User: How can a binder cover a site where oily side chains sit among charged ones, many of them acidic? The target is the serine-protein kinase RsbW from Oceanobacillus iheyensis, and the design is an 87-residue helical minibinder.

Target: MSNYDYIEMKVPAKPEYVGVARLTLSGVANRMGFSYESIEDLKVAVSEAITNAVNHAYNDNESGEINIGFGIYEDHIEIMIADRGESFDLEKIKQETGPYHPEEPVEKLREGGFGLFLIEALMDDVKINNQYGVMIMMSKYIAEEEVDMDDDQISTTQ

Starting binder: NEEEEERQEEVKEVIKEILEEYKEELEKLIKKTPSEEVAKAALYTMRLFVKVAEHAFRKGLLSKEQLEELKEYFKKFYEEILEKLKQ

The predicted pose of the binder on its target:
């Protein structure tokens, strides 16, 4: 069983607080040793997940709270975002959370599901649990070495 | 099968449509934002969409030919933004 540190924040379900979560993530990921490119991908994925949670809470016609958890491991980060402001029971959630199983994979791209597809494209693992409202869990491992960001890297000899 | 080919073509077109939405937002920034910042955002957007298309290909949602077509489309998007920054 891996050791980890855990940071949890509860913010109002309003767009102006997405930046607070992004700043926290940037600091944590930088300290963990993620590359600049990986940190940008993490920020995009977290922004999409938080925006989804904010939009879901807004449909209740009342301001709510969202909860954001960061599990900090030696070689990866776990990020949890839920549209209810209650603290996570991380060990119980991890035992009860299964793989993401999209029911309408291609049609969701048109119906506003691109954000989740984007998260899947950027993260190493994505899981959804509806027991705590809408909750998204995502994970990314630290790459051992990053290639230069030159756009010519796509055409470099294999 | 015919249904899979139709689905793959739809996925390709939807990805192109979504990129066009990002392009419109970037174009709004050209006159309001330093050119270097817009160029960096365009480059990151192209890279992001390459990752999206590669993910779709790995899931069987695109053929290899469609993946390469999308990569060329994304490269042309980037070149168009750079050209507009010169105007």
């Amino acid at each position: 069983m891996s050791n980890y540190d855990y940071i949890e924040m509860k913010v109002p379900a309003k767009p102006e607080y997405v930046g607070v979560a992004r700043l926290t993530l940037s600091g944590v990921a930088n300290r963990m040793g993620f590359s600049y490119e990986s940190i940008e991908d993490l920020k995009v994925a977290v922004s999409e997940a938080i925006t989804n949670a904010v939009n879901h809470a807004y449909n209740d016609n009342e301001s709510g709270e969202i909860n954001i958890g960061f599990g900090i491991y030696e070689d990866h980060i776990e990020i949890m975002i839920a549209d209810r402001g209650e603290s996570f029971d991380l060990e119980k959630i991890k035992q009860e959370t299964g793989p993401y199983h999209p029911e309408e994979p291609v049609e969701k791209l048109r119906e506003g599901g691109f954000g989740l597809f984007l998260i899947e494209a950027l993260m190493d693992d994505v899981k959804i649990n509806n027991q705590y409202g809408v909750m998204i869990m995502m994970s990314k491992y630290i790459a051992e070495e990053e290639v230069d960001m030159d756009d010519d890297q796509i055409s470099t000899t294999q | 099968n015919e249904e899979e080919e139709e689905r793959q073509e739809e996925v390709k077109e939807v990805i192109k449509e979504i990129l066009e939405e990002y392009k419109e937002e970037l174009e709004k920034l050209i006159k309001k934002t330093p050119s270097e910042e817009v160029a960096k955002a365009a480059l990151y957007t192209m890279r992001l969409f390459v990752k999206v298309a590669e993910h779709a290909f790995r899931k069987g949602l695109l053929s290899k030919e469609q993946l390469e077509e999308l990569k060329e489309y994304f490269k042309k998007f980037y070149e168009e933004i750079l050209e507009k920054l010169k105007q």

Reply: It has to shield the oily surface from water without burying unpaired charges. Structures and binding outcomes here are computer predictions, not measurements. Initially, binder helix 1 lies along target Val106, Leu109, Arg110 and Phe114, while helix 2 spans from target Asp41 to Phe117 and Glu120. Each variant is compared with the parent, the best design so far.

User: What happens with Arg7 to Val in helix 1 and Arg47 to Met in helix 2?

Reply: This variant is expected to be a much weaker binder. Val7 loses arginine's contact with target Val106, while position 47 has no stable partner before or after. The binder shifts, and its Tyr44 lets go of target Glu40 and Asp41. Removing positive charge near an acidic surface may contribute.

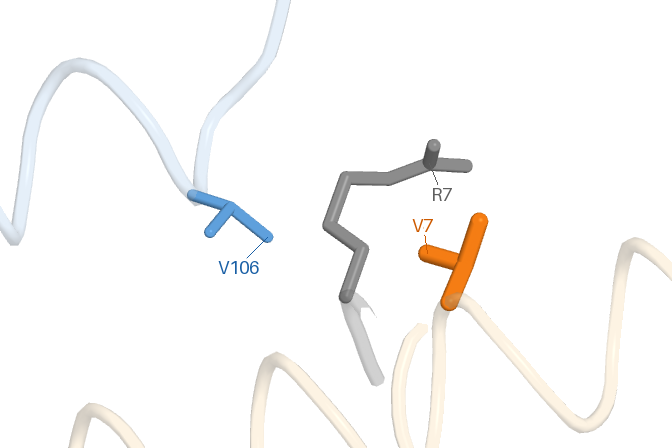
Arg7 to Val beside target Val106, with the old side chain gray, the new one orange and target residues blue. Here and below, any dashes link polar atoms that lie close in one sampled model; the description keeps to bonds found in a majority of the models.

User: And Lys28 to Glu in helix 1, with Thr45 to Ile in helix 2?

Reply: The predicted effect is slightly negative. Neither position holds onto the target, so the cause is unclear. Elsewhere, binder His55 gains a hydrogen bond to target Glu120, while binder Tyr22 and Tyr44 lose some packing.

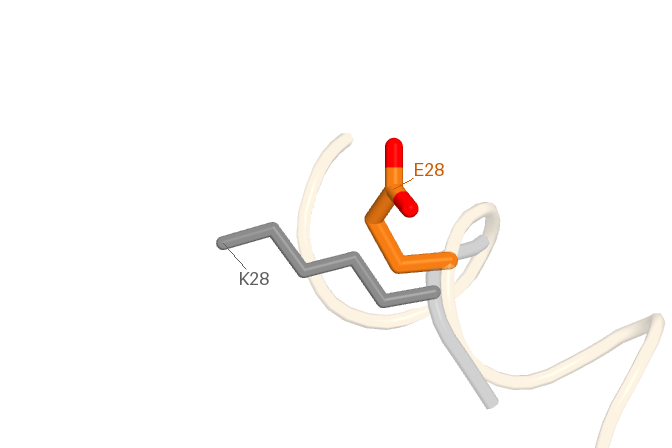
Lys28 to Glu, with no target residue near enough to draw.

User: What about Glu17 to Tyr in helix 1, with Arg47 to Asn?

Reply: The pair is predicted to be harmful. Binder Glu17 forms a salt bridge with target Arg110 that neutral tyrosine cannot replace, and binder Glu10 loses its bridge to the same arginine. That plausibly explains the cost, though Asn47, which makes no lasting contact, may share the blame.

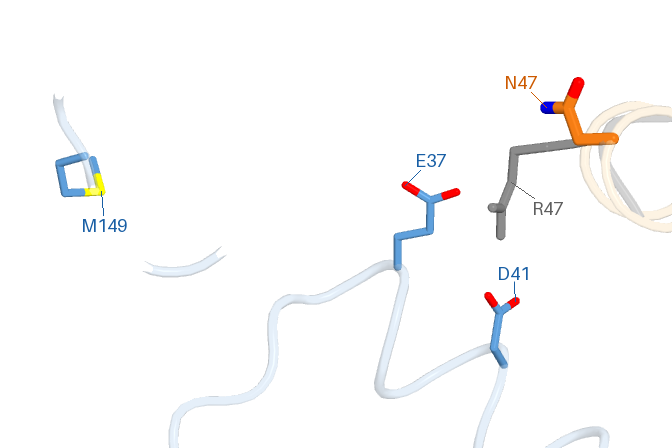
Arg47 to Asn near target Glu37, Asp41 and Met149.

User: Suppose we combine Leu19 to Val, Glu24 to Lys, Phe49 to Met and Lys84 to Leu?

Reply: A weaker binder is expected. Only Phe49, in helix 2, engages the target, resting against its Phe114, and methionine just grazes that ring. Lost aromatic packing is a likely cause, but the other mutations prevent a firm attribution.

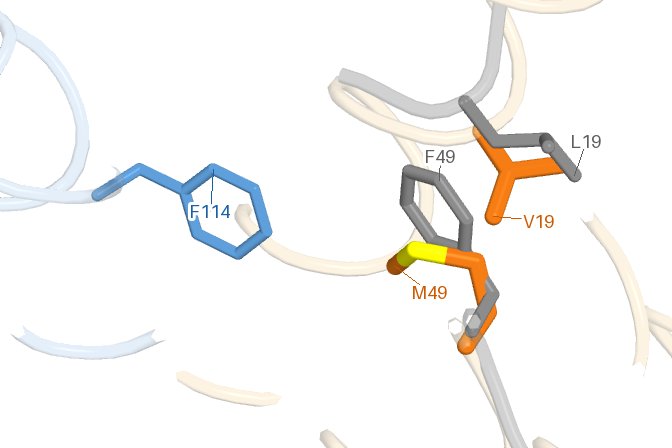
Phe49 to Met and Leu19 to Val, with target Phe114.

User: How do Arg7 to Glu and Ile18 to Val fare, both in helix 1?

Reply: Predicted binding is essentially unchanged. Glu7 still meets target Val106 despite the reversed charge, and the smaller Val18 still reaches target Phe114. Both contacts seem to tolerate a different side chain.

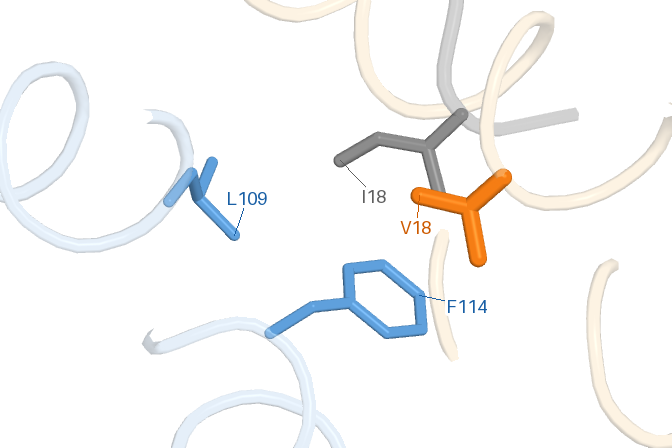
Ile18 to Val beside target Leu109 and Phe114.

User: And Val14 to Ile with Ile18 to Thr, along the same helix?

Reply: These are predicted to be harmless, with no real gain. Ile14 keeps valine's contacts with target Leu109 and Arg110. Thr18 stays against target Phe114, perhaps because this polar side chain still offers a methyl group.

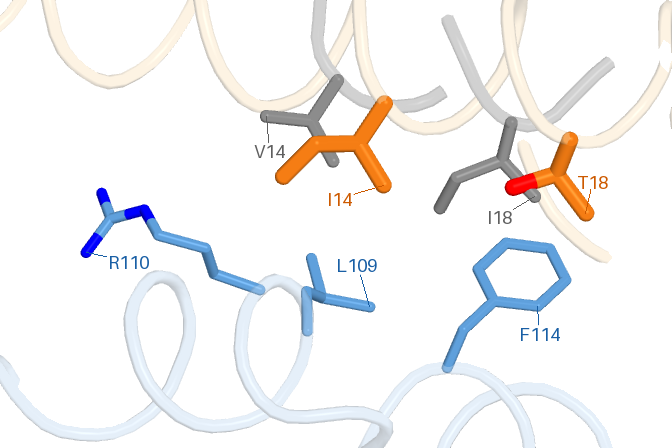
Val14 to Ile and Ile18 to Thr, with target Leu109, Arg110 and Phe114.

User: What of Leu48 to Ile in helix 2 and Leu82 to Ile in helix 3?

Reply: The predicted effect is neutral. Position 48 trades target Leu118 and Leu122 for target Val44, so one oily contact may compensate for another. Position 82 stays out of the interface.

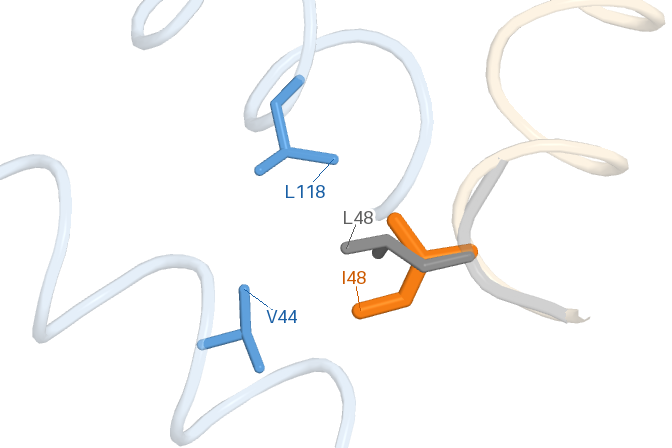
Leu48 to Ile near target Val44 and Leu118, with the old binder overlaid on the new pose.

User: What do Lys51 to Phe and Val52 to Leu do in helix 2?

Reply: They are predicted to be very harmful. In the parent, Lys51 pairs with target Asp41, and Val52 nestles against target Phe114 and Phe117. The variant cannot be placed reliably, so its contacts are unknown. Lost charge pairing and added bulk are both possible causes.

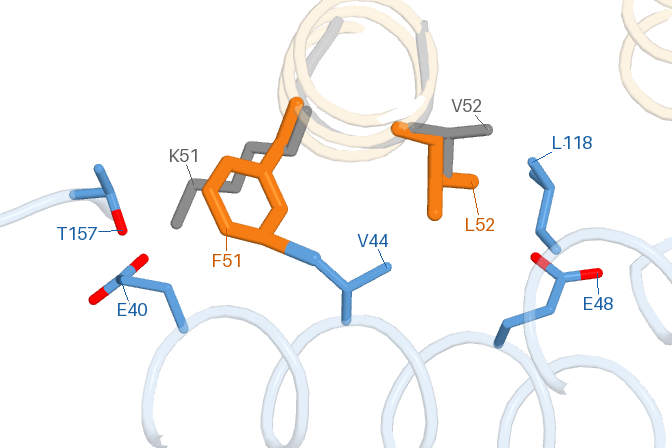
Lys51 to Phe and Val52 to Leu near target Glu40, Val44, Glu48 and Leu118, with the old binder overlaid on the new pose.

User: And Tyr44 to Leu with Lys59 to Leu, also in helix 2?

Reply: This variant is expected to be a stronger binder, and it becomes the parent. Leu44 gives up tyrosine's packing against target Glu40 and Val44 and its hydrogen bond to Asp41. Leu59 exchanges a salt bridge with target Glu120 for contact with Phe117. Covering that ring may be worth more than an exposed charge pair, although neither mutation is tested alone.

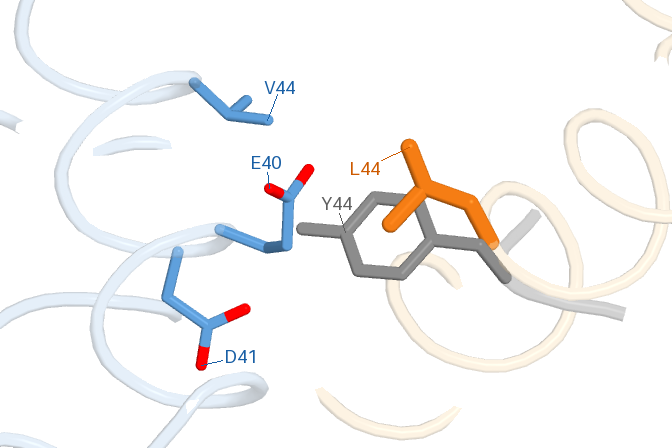
Tyr44 to Leu beside target Glu40, Asp41 and Val44.

User: How about Met46 to Arg and Leu48 to Arg on that helix?

Reply: Little change in binding is predicted. Position 46, previously unengaged, forms salt bridges with target Asp151 and Asp152. Arg48 keeps target Leu122, leaves Val44 and pairs with Asp41. However, binder Arg47 loses its own bridge to that aspartate, so gains and losses may cancel. The parent stays.

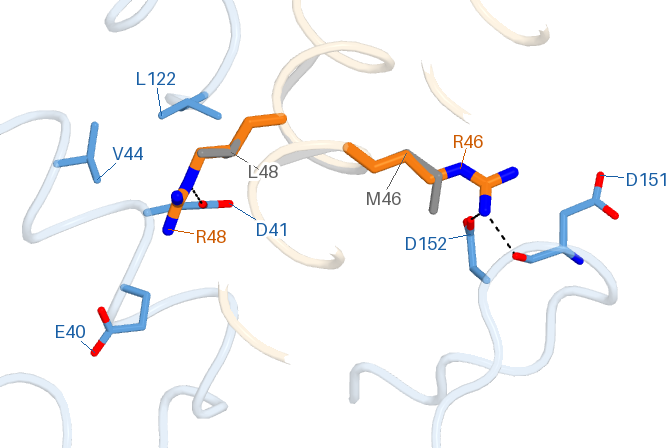
Leu48 to Arg and Met46 to Arg with target Asp41, Leu122, Asp151 and Asp152, the old binder overlaid on the new pose.

User: What follows from Glu10 to Lys in helix 1 and Arg47 to Tyr?

Reply: A slightly weaker binder is expected. Lys10 only brushes target Val106, where glutamate rests against it. Tyr47 hydrogen-bonds to target Glu37 and Asp41 in place of arginine's salt bridges, and binder Lys51 loses its bridges to both. This acidic patch seems to prefer charged partners.

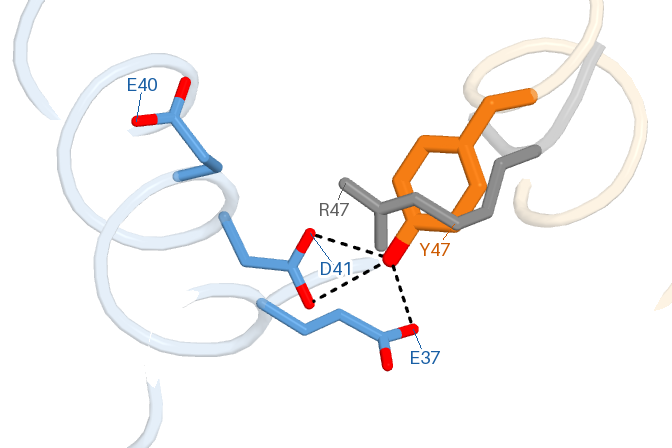
Arg47 to Tyr beside target Glu37, Glu40 and Asp41.

User: And Val52 to Leu together with Leu59 to Met?

Reply: The predicted effect is strongly negative. Leu52 retains target Phe114, Phe117 and Leu118, while Met59 keeps target Phe117 and adds Pro99, so these contacts alone do not explain it. Farther away, binder Arg47 loses its salt bridges. Both variants containing Leu52 fare badly, suggesting that extra bulk there disturbs how the helix sits.

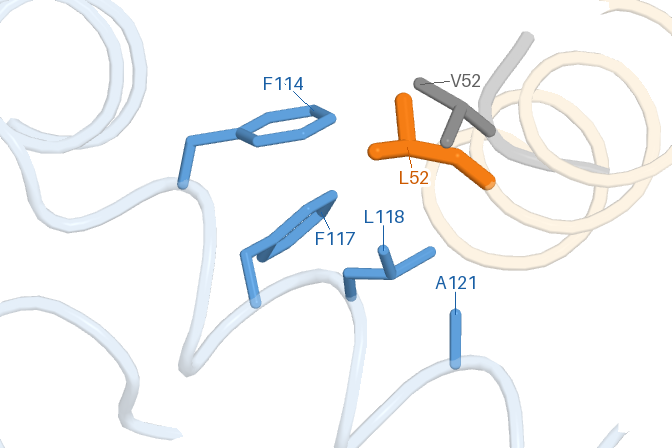
Val52 to Leu among target Phe114, Phe117, Leu118 and Ala121.

User: What if Arg7 to Glu is paired with Met46 to Arg?

Reply: The combination is predicted to be helpful, and both mutations are carried forward. Position 7 merely skims the region around target Val106 before and after, and position 46 has no persistent partner either way. The contacts leave this gain unexplained.

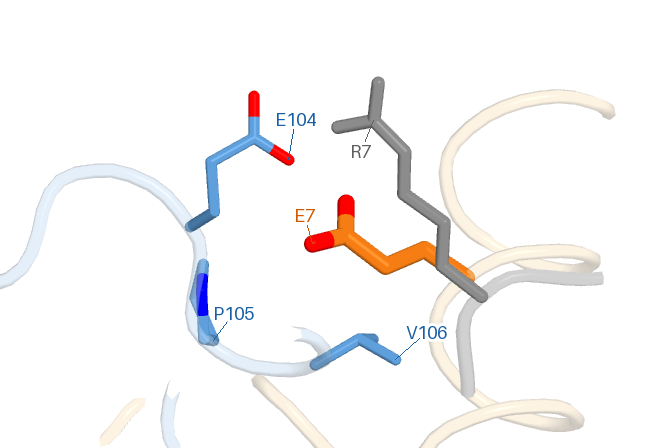
Arg7 to Glu near target Glu104, Pro105 and Val106.

User: How do Ile18 to Tyr and Tyr22 to Met compare, in helix 1?

Reply: Expected binding stays about level. Tyr18 keeps target Phe114 and replaces packing against Leu109 with a hydrogen bond to its backbone. Met22 loses tyrosine's contact with target Phe114, possibly offsetting any benefit.

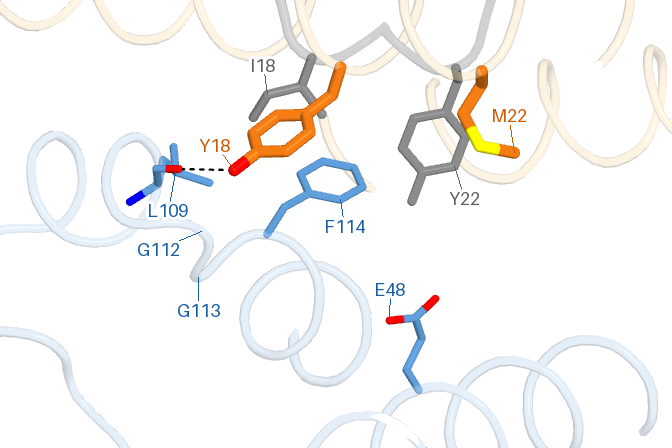
Ile18 to Tyr and Tyr22 to Met, with target Leu109, Gly112, Gly113 and Phe114.

User: What about Val11 to Thr, Val14 to Ala, His55 to Phe and Leu82 to Val?

Reply: Together they are predicted to be harmless, but no better. Thr11 leaves target Val106, Ala14 still meets target Leu109 and Arg110, and position 82 remains uninvolved. In helix 2, Phe55 lies against target Phe117, Glu120 and Ala121 as histidine does, suggesting either ring fits.

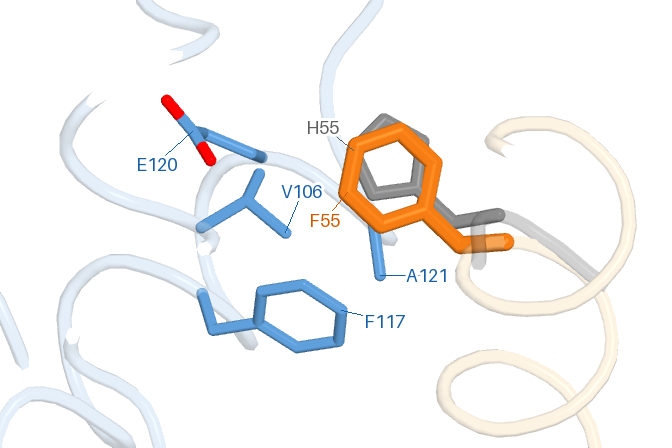
His55 to Phe with target Val106, Phe117, Glu120 and Ala121.

User: And Val14 to Ile, Leu43 to Tyr, Leu48 to Arg and Glu68 to Lys?

Reply: The predicted effect is slightly positive, making this the parent. The binder shifts, with Ile14 keeping valine's partners. Tyr43 in helix 2 and Lys68 in helix 3 newly reach target loop residues Met149 and Asp151, respectively. Arg48 preserves leucine's contacts with target Val44 and Leu122, adding a salt bridge to Asp41 and a hydrogen bond to the Glu40 backbone. Its long stem and charged tip seem suited to this boundary, but the credit cannot be divided.

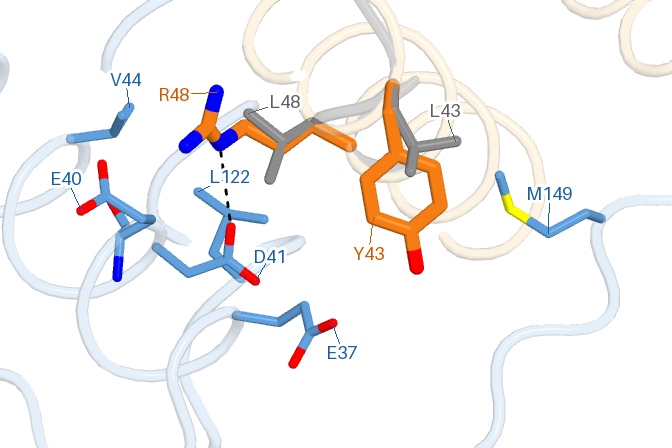
Leu48 to Arg and Leu43 to Tyr with target Glu40, Asp41, Val44, Leu122 and Met149, the old binder overlaid on the new pose.

User: What comes of His55 to Phe with Lys68 to Glu?

Reply: Predicted binding hardly moves. Phe55 keeps histidine's packing but cannot hydrogen-bond to target Glu120, and Glu68 loses touch with target Asp151. Neither interaction appears essential.

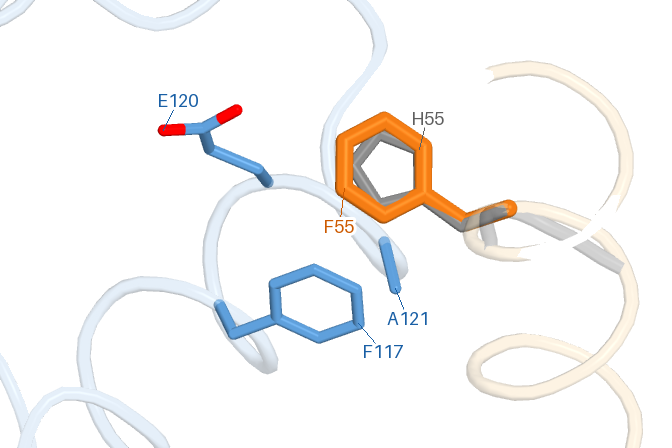
His55 to Phe beside target Phe117, Glu120 and Ala121, with the old binder overlaid on the new pose.

User: And Tyr22 to Val with Arg46 to Tyr?

Reply: This variant is expected to be a weaker binder. Val22 no longer reaches target Phe114. Tyr46 settles against target Ile154, giving up arginine's contact with Met149 and salt bridge with Asp150. Several variants lose the Tyr22 contact at no apparent cost, which points tentatively to position 46.

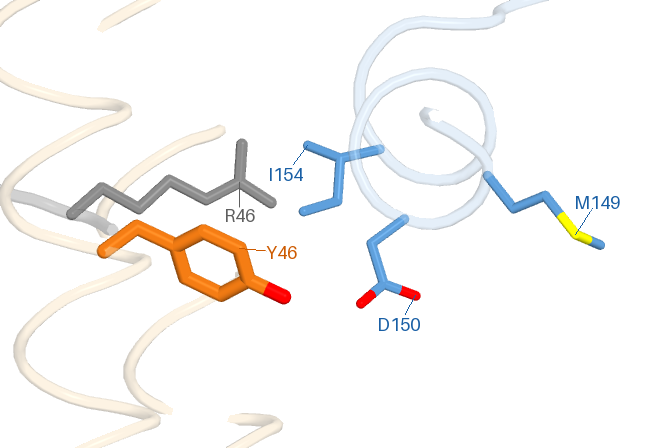
Arg46 to Tyr near target Met149, Asp150 and Ile154.

User: Which design comes out best, and what does this target want?

Reply: The best carries Arg7 to Glu, Val14 to Ile, Leu43 to Tyr, Tyr44 to Leu, Met46 to Arg, Leu48 to Arg, Lys59 to Leu and Glu68 to Lys. It is expected to be a much stronger binder than the start, with a confidently modelled interface.

Final binder: NEEEEEEQEEVKEIIKEILEEYKEELEKLIKKTPSEEVAKAAYLTRRRFVKVAEHAFRLGLLSKEQLKELKEYFKKFYEEILEKLKQ

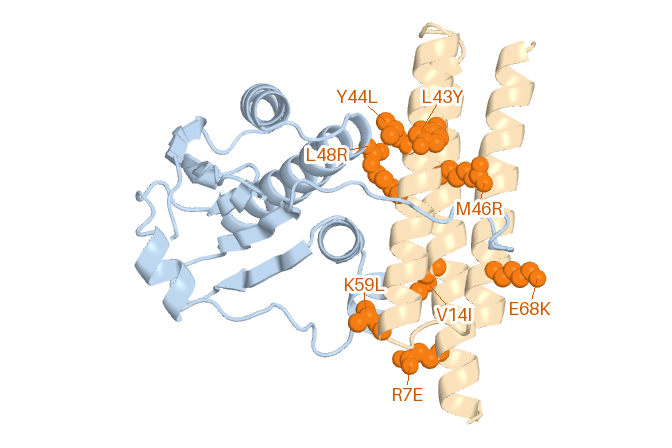
The final complex, with the target pale blue, the binder pale orange and mutated side chains as orange spheres.

The predictions favor a hydrophobic cover over target Phe114 and Phe117: an aromatic at binder position 49, compact valine at 52, a ring at 55 and leucine at 59. Helix 1 is more forgiving at positions 14 and 18, but seems to benefit from acidic side chains near target Arg110.

They also favor positive side chains at binder positions 46, 47, 48 and 51, facing target Asp41 and the acidic loop containing Glu145 and Asp150, with binder Tyr43 and Val50 against that loop's Met149. The changes to avoid appear to be enlarging binder Val52, replacing the ring of Phe49, and removing the charge of Glu17, Arg46, Arg47 or Lys51, though each is inferred from variants with several mutations.